# Fitting a minibinder to a helical patch on a DUF1330 protein

How do you grip a surface where small hydrophobic groups sit among charged and polar side chains? That is the problem posed by this mostly helical site on a bacterial DUF1330 domain-containing protein. A binder has to cover exposed alanines and leucines while accommodating the acids, glutamines and lysine around them.

Target sequence: MSSAYIIASVTVTNPEQYEDYRRLSTQAMQVHGAEVCVRGGRVEVLEGDWNPGRTVVLKFPTMEAARAFYESAEYQQAKAARLGAAVMRMVCVEGV

Starting 92-residue minibinder: GDDDADDAADKLFAKYIVKYVKNNFTVDEIKQFLDLVKKGDKEGIKQLFKDKGVEADDAFVNYMVDSKTPREKKLKKKLIDALKALIKEKKS

The predicted pose of the binder on its target:
């Protein structure tokens, strides 16, 4: 079965409130079996006019598991905590 | 147990929504939001948040207004009660 990845580009606009999101989203990741591959590590642009900024990559066993995480009560509570504290672009991508 | 954890989580959701609207909506917009929640008007809610620059997708909005299960009804009631209290607070 193909794995899946949630990939997010984040611009934090209120760091203090964003820490609430980080705490809550960590709990959601643990409950739903997310593997944290990247979480705010250094970004080096190798080519192109694209700098994603703060980057998060989470791995899941399937696309369905990744969607279930995103739609879960645990994650939606975390999302509420980041309202007004970050601008986020997020995709779910099927792996090999 | 699980019911207590669910209740605490639902209170946090309502708390953060109310915090956001308190800080970013006028009292008239809060009244509009309350009316949309009561009606279950998902598209109206999405548009209201979009006008503030917030992307509120289906999963997020469904969590606010769905009321099929006892837990969903309780959460919707918590949100409605909190919005009413916020409106009263801003009038005093």
């Amino acid at each position: 079965m193909s794995s899946a990845y949630i990939i997010a580009s984040v611009t934090v606009t209120n760091p203090e409130q964003y820490e609430d999101y980080r705490r809550l989203s960590t709990q959601a990741m643990q409950v739903h079996g997310a593997e944290v591959c990247v979480r705010g590590g250094r970004v080096e642009v190798l080519e192109g006019d694209w700098n994603p900024g703060r980057t998060v990559v989470l791995k899941f066993p399937t696309m369905e598991a990744a969607r279930a995480f995103y739609e879960s009560a645990e994650y939606q509570q975390a999302k509420a905590a980041r309202l007004g504290a970050a601008v986020m672009r997020m995709v779910c991508v099927e792996g090999v | 147990g699980d019911d207590d954890a669910d209740d605490a989580a639902d209170k946090l959701f309502a708390k953060y929504i109310v915090k956001y609207v308190k800080n970013n909506f006028t009292v008239d917009e809060i009244k509009q939001f309350l009316d949309l929640v009561k009606k279950g008007d998902k598209e109206g809610i999405k548009q209201l948040f979009k006008d503030k620059g917030v992307e509120a997708d289906d999963a997020f909005v469904n969590y606010m207004v769905d009321s099929k299960t006892p837990r969903e009804k309780k959460l919707k009631k918590k949100l409605i009660d909190a919005l009413k209290a916020l409106i009263k607070e801003k009038k005093s």

All structures and binding changes here come from a computational model that assesses predicted interfaces, and none is measured.

At the start, the binder's helix 1 lies against target D20, L24 and the stretch from Q76 to G84. Its helix 4 and the preceding loop meet target residues from Y70 to L83. Each trial is made on the best design so far, called the baseline, and compared with it.

## Trial 1: E55D and R71L

With E55D and R71L together, the design ranks about level with the baseline. Binder E55, in the loop, only grazes target K79, whereas D55 has a backbone hydrogen bond to it. In helix 5, binder R71 brushes target A73 and Q77, and L71 finds no steady partner. Binder F13 also loses its packing on target Q76. These changes may be minor or may cancel, and neither replacement is kept.

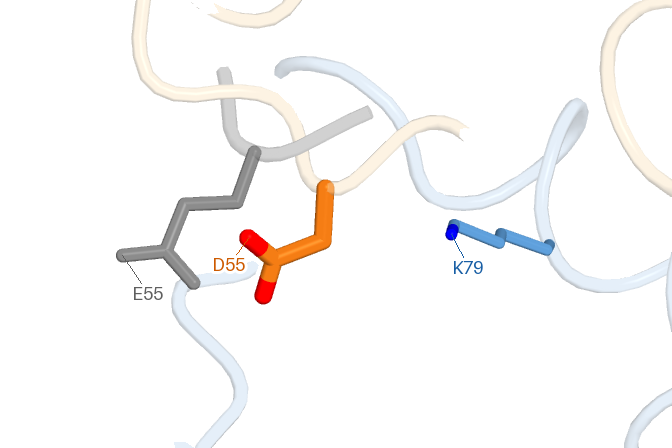
E55D beside target K79, with the old side chain in gray, the new one in orange and the target in blue. Throughout, dashed lines are the polar contacts of just the one model drawn; some don't hold up in repeat predictions, and the text doesn't count them.

## Trial 2: Y20D

Y20D is expected to reduce affinity. Binder Y20, in helix 1, lies against target L83 and G84, while aspartate reaches only L83. A broad ring can cover a leucine and the exposed backbone of a glycine, a job for which a short, charged group is probably ill suited. Y20 stays.

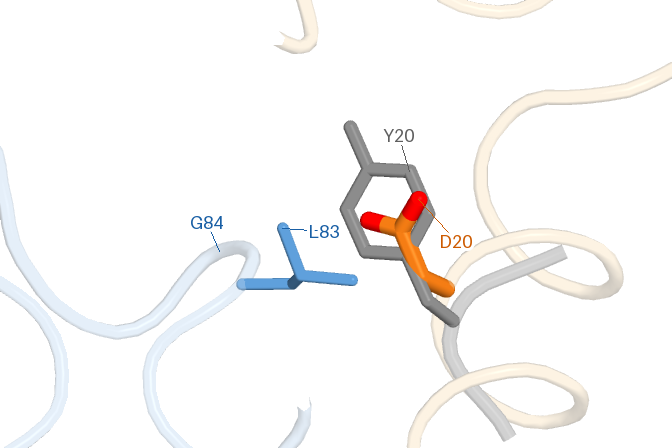
Y20D with target L83 and G84.

## Trial 3: Y63D

The Y63D variant ranks lower. From helix 4, binder Y63 packs against target A73, Q76 and Q77 and hydrogen bonds to Q77. The variant cannot be placed with confidence, so its contacts are unknown. Losing the ring's wide packing surface is a plausible cause, and the baseline keeps its tyrosine.

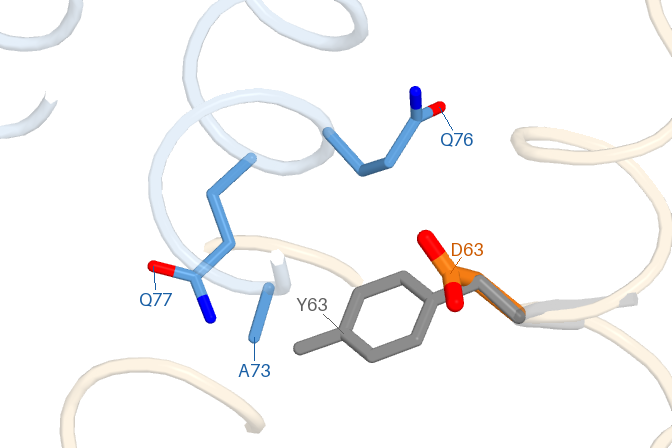
Y63D laid onto the earlier design's pose, with target A73, Q76 and Q77.

## Trial 4: Y16F and F60Y

Combining Y16F and F60Y makes the modelled interaction much weaker. In the baseline, binder Y16 in helix 1 hydrogen bonds to target D20 and packs on D20, A80 and A81. Binder F60 in helix 4 rests on target K79, A80 and L83, with a backbone hydrogen bond to Q76.

One replacement removes a hydroxyl next to an acid, and the other adds one in largely nonpolar surroundings. No reliable pose emerges, and this trial cannot separate their effects. Both are dropped.

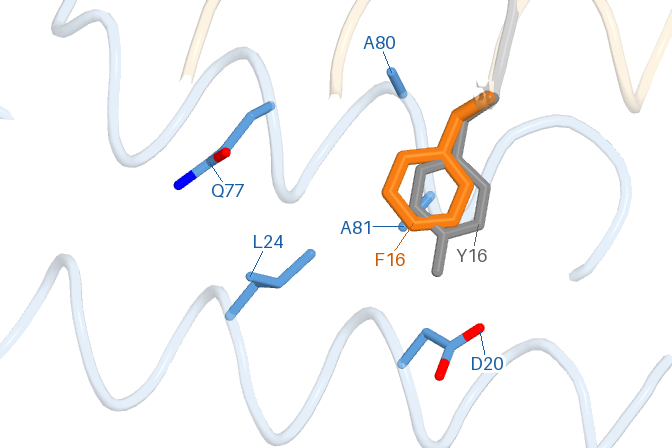
Y16F with target D20, L24, Q77, A80 and A81.

## Trial 5: D10Y and D57E

D10Y with D57E leaves predicted affinity about where it was. Binder position 10, in helix 1, hardly meets target Q77 with either side chain. In the loop, binder D57 has a hydrogen bond to target Y70 and a salt bridge to K79. E57 instead packs on Y70 and Q76, with its charge near target E71, another acid.

Binder F13 also loses contact with target Q76, and binder Y16 with target A80. The contacts do not explain why these losses cost so little. The baseline is unchanged.

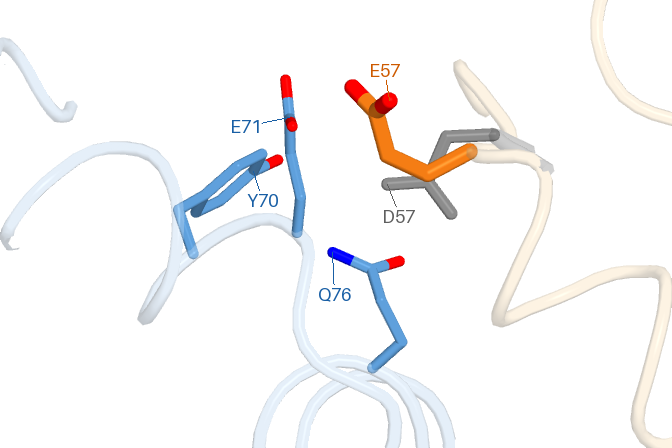
D57E with target Y70, E71 and Q76, the old binder laid onto the new pose.

## Trial 6: Y16I

Y16I is expected to give a much weaker binder. The tyrosine's contacts with target D20, A80 and A81 give way to an uncertain pose. Isoleucine branches right next to the backbone, so its shape may fit poorly here, though there is no dependable structure to confirm that. The replacement is discarded.

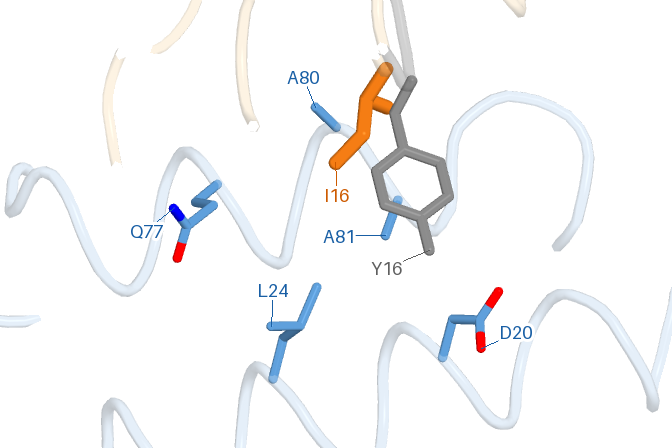
Y16I with target D20, L24, Q77, A80 and A81.

## Trial 7: Y20Q

With Y20Q, the design ranks lower. It has no trustworthy pose to compare with the tyrosine's packing on target L83 and G84. Glutamine is neutral and longer than aspartate, so charge alone is unlikely to explain both losses at this position. The missing ring is the simpler inference, and Y20 remains.

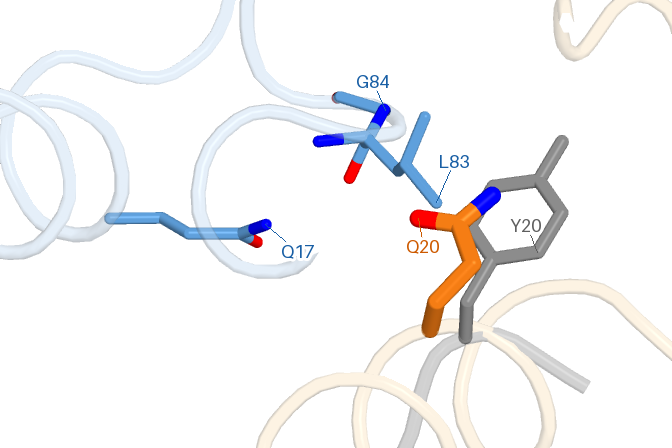
Y20Q with target Q17, L83 and G84.

## Trial 8: A9E

A9E makes no clear difference to the modelled interaction. Binder A9, in helix 1, is just within reach of target Q77, and the longer glutamate packs against it. That added contact may be too modest to matter, or offset by the cost of partly shielding a charge from water. It is not carried forward.

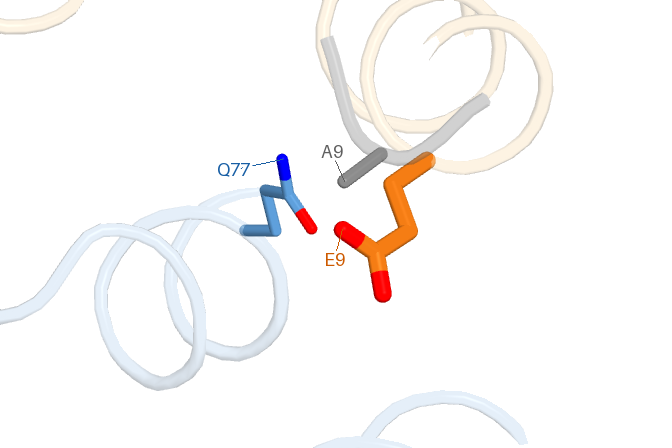
A9E beside target Q77.

## Trial 9: Y16N

Y16N ranks about the same as the baseline. Asparagine keeps the packing on target A80 and A81 but gives up both the hydrogen bond and the packing with D20. Elsewhere, binder D6 comes close to the like charge of target E74.

Neither the ring nor its bond to D20 seems essential, then, which makes shape a likelier explanation for the isoleucine result. With no gain, the baseline retains Y16.

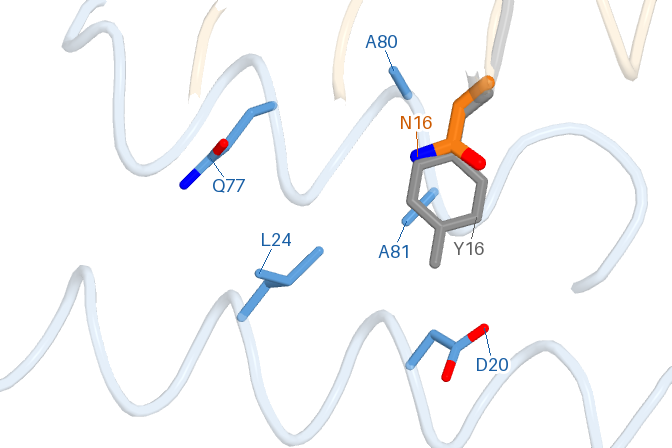
Y16N with target D20, L24, Q77, A80 and A81.

## Trial 10: L12T

L12T is expected to enhance affinity greatly. Binder L12, in helix 1, packs on target L24, whereas the smaller threonine packs on target Q77. Binder A9 also gains contact with target A73, although binder D6 ends up near the negative charge of target E74.

Trading away a leucine-to-leucine contact looks unpromising on paper. One reading is that less bulk lets helix 1 settle against the target helix carrying A73 and Q77. This design becomes the baseline.

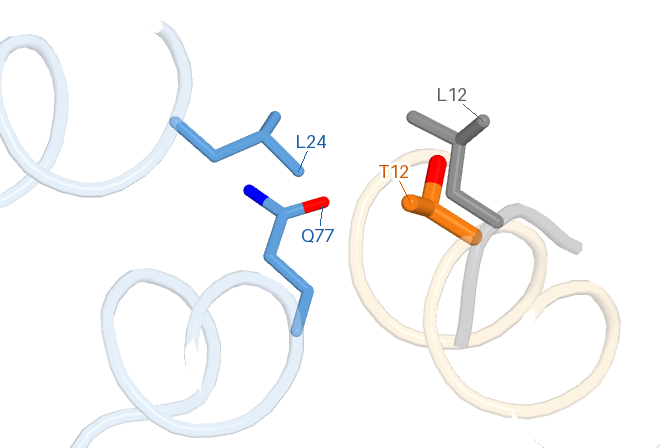
L12T with target L24 and Q77.

## Trial 11: T12S

Going on to T12S leaves the ranking essentially unchanged. Serine preserves the packing on target Q77 and adds a hydrogen bond to it, while binder Y16 picks up contact with target L24. The similar result suggests that being small and polar matters more here than having threonine's methyl group. T12 is retained.

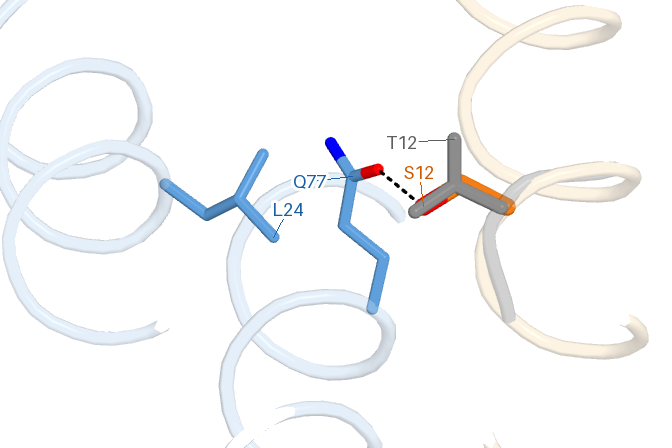
T12S with target L24 and Q77.

## Trial 12: A59N

The modelled interaction gets much weaker with A59N. In the current baseline, binder A59 in helix 4 sits against target Y70 and E71. Asparagine keeps only the Y70 contact, and a backbone hydrogen bond that this baseline has between binder E55 and target K79 disappears. The space probably suits a methyl group, with a larger polar amide disturbing the neighboring loop. A59 stays.

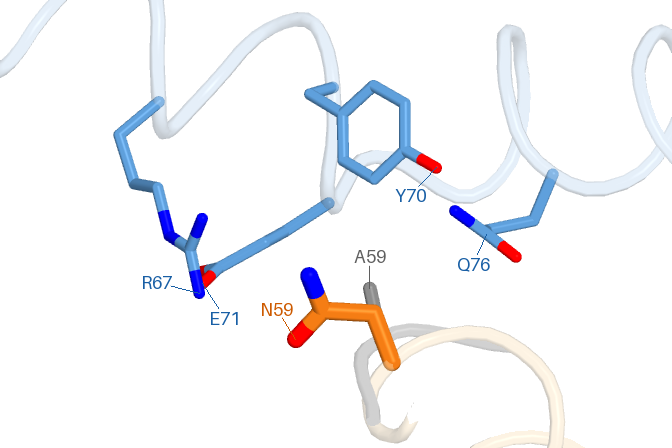
A59N with target R67, Y70, E71 and Q76.

## Trial 13: D57E

On its own, D57E is expected to make a weaker binder. Both acids hydrogen bond to target Y70, pack against it and form a salt bridge with K79, so the contacts do not explain the drop. The extra methylene might make that geometry harder to hold. The neutral result in trial 5 involved a second replacement and a different baseline, so any such cost may depend on context. D57 is kept.

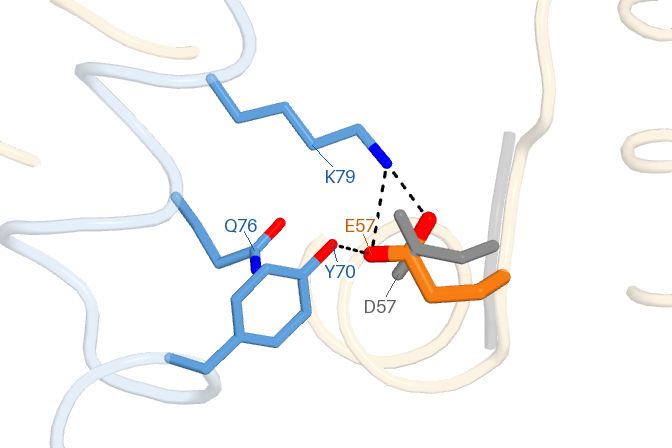
D57E with target Y70, Q76 and K79.

## Trial 14: A5Y and A9I

The pair A5Y and A9I ranks higher. Binder A5, early in helix 1, has no steady contact, but Y5 packs on target E74 and hydrogen bonds to it. I9 keeps the alanine's contacts with target A73 and Q77 and adds E74. Binder D6 is also no longer close to that acid.

Wider packing, the new hydrogen bond and reduced repulsion could all contribute, and neither replacement can be credited alone. Both enter the baseline.

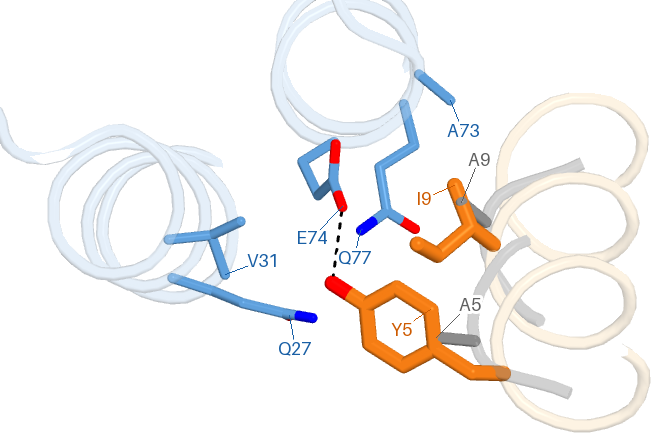
A9I and A5Y with target Q27, V31, A73, E74 and Q77.

## Trial 15: Y16F and D57S

With Y16F and D57S, predicted affinity holds roughly steady. Binder F16 still packs on target D20, A80 and A81 but has no hydroxyl to bond with D20. Binder S57 keeps the hydrogen bond and packing with target Y70, without the salt bridge to K79. Both lost interactions appear dispensable here, perhaps because water competes well for these partners. The pair is not adopted.

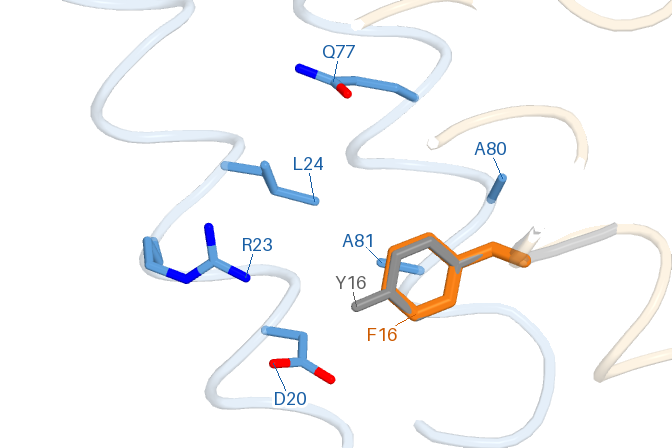
Y16F with target D20, R23, L24, Q77, A80 and A81.

## Trial 16: R71Y

R71Y is expected to reduce affinity sharply. Binder R71 only skims target A73, and the tyrosine makes no lasting contact. The changes lie elsewhere: binder Y63 gains hydrogen bonds to the backbone of target E71 and A73 and packs on S72, while binder I9 loses target E74 and binder D57 loses its packing on target Y70.

This suggests an indirect shift in the fit. Leucine was tolerated as part of trial 1, so the tyrosine's bulk may matter more than the lost charge. The baseline keeps R71.

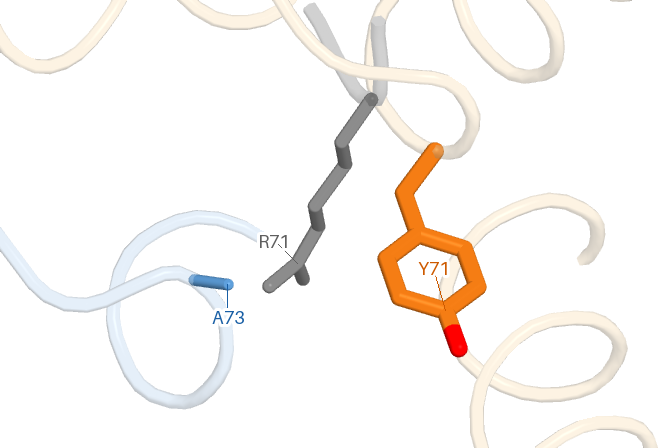
R71Y near target A73.

## Trial 17: D57S

D57S alone ranks on a par with the baseline. Serine again holds the hydrogen bond and packing with target Y70 and gives up the K79 salt bridge. A short side chain that bonds to Y70 seems sufficient, and D57 stays.

Comparison with trial 15 implies that Y16F is also close to neutral. That makes F60Y the likelier source of the loss in trial 4, although it is never tested alone and the baseline has since changed.

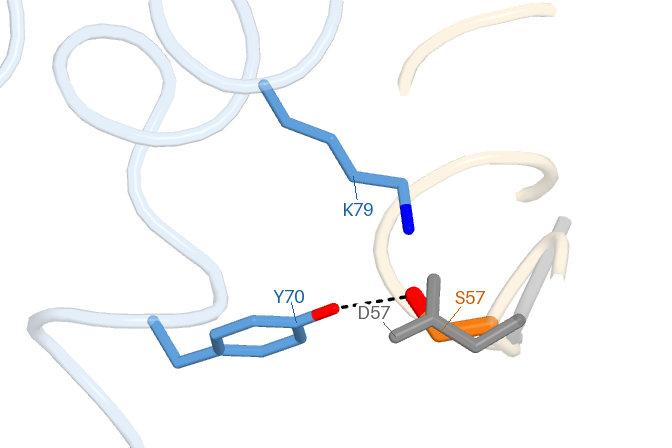
D57S with target Y70 and K79.

## The resulting design

The best design comes from trial 14 and carries A5Y, A9I and L12T. It ranks far above the start and has a confidently predicted interface.

Final sequence: GDDDYDDAIDKTFAKYIVKYVKNNFTVDEIKQFLDLVKKGDKEGIKQLFKDKGVEADDAFVNYMVDSKTPREKKLKKKLIDALKALIKEKKS

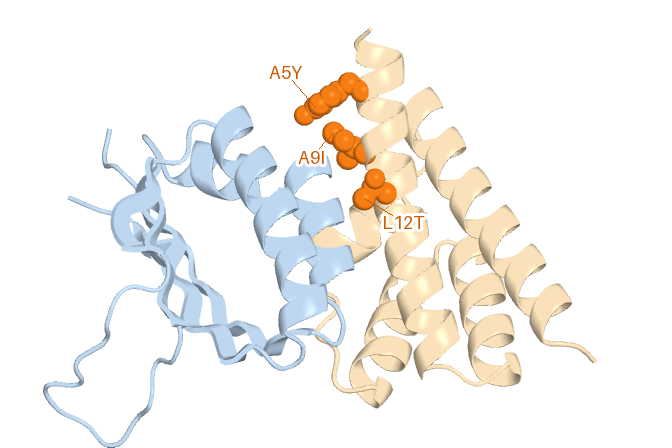
The whole final complex, with the target in pale blue, the binder in pale orange and the side chains that differ from the start as orange spheres.

## What this target wants from a binder

Along the binder's helix 1, the predictions favor a small polar residue, threonine or serine, at position 12 against target Q77. They also favor Y5 and I9 as a pair, covering target A73, E74 and Q77. Position 20 does best with its tyrosine over target L83 and G84. Position 16 accepts tyrosine, asparagine and apparently phenylalanine against target A80 and A81. Binder F13 and I17 also pack on target A80, but their preferences are untested.

In the loop and helix 4, the predictions favor a short hydrogen-bonding residue at 57 for target Y70, with the salt bridge optional. Position 59 does best as alanine against target Y70 and E71. The aromatic rings are worth preserving, with F60 on target K79, A80 and L83, and Y63 on target A73 and Q76.

The modelled results argue against leucine at binder position 12, isoleucine at 16, aspartate or glutamine at 20, asparagine at 59, aspartate at 63 and tyrosine at 71. Glutamate at 57 and tyrosine at 60 also call for caution. Overall, side-chain size and shape appear to matter more on this surface than any individual hydrogen bond or salt bridge.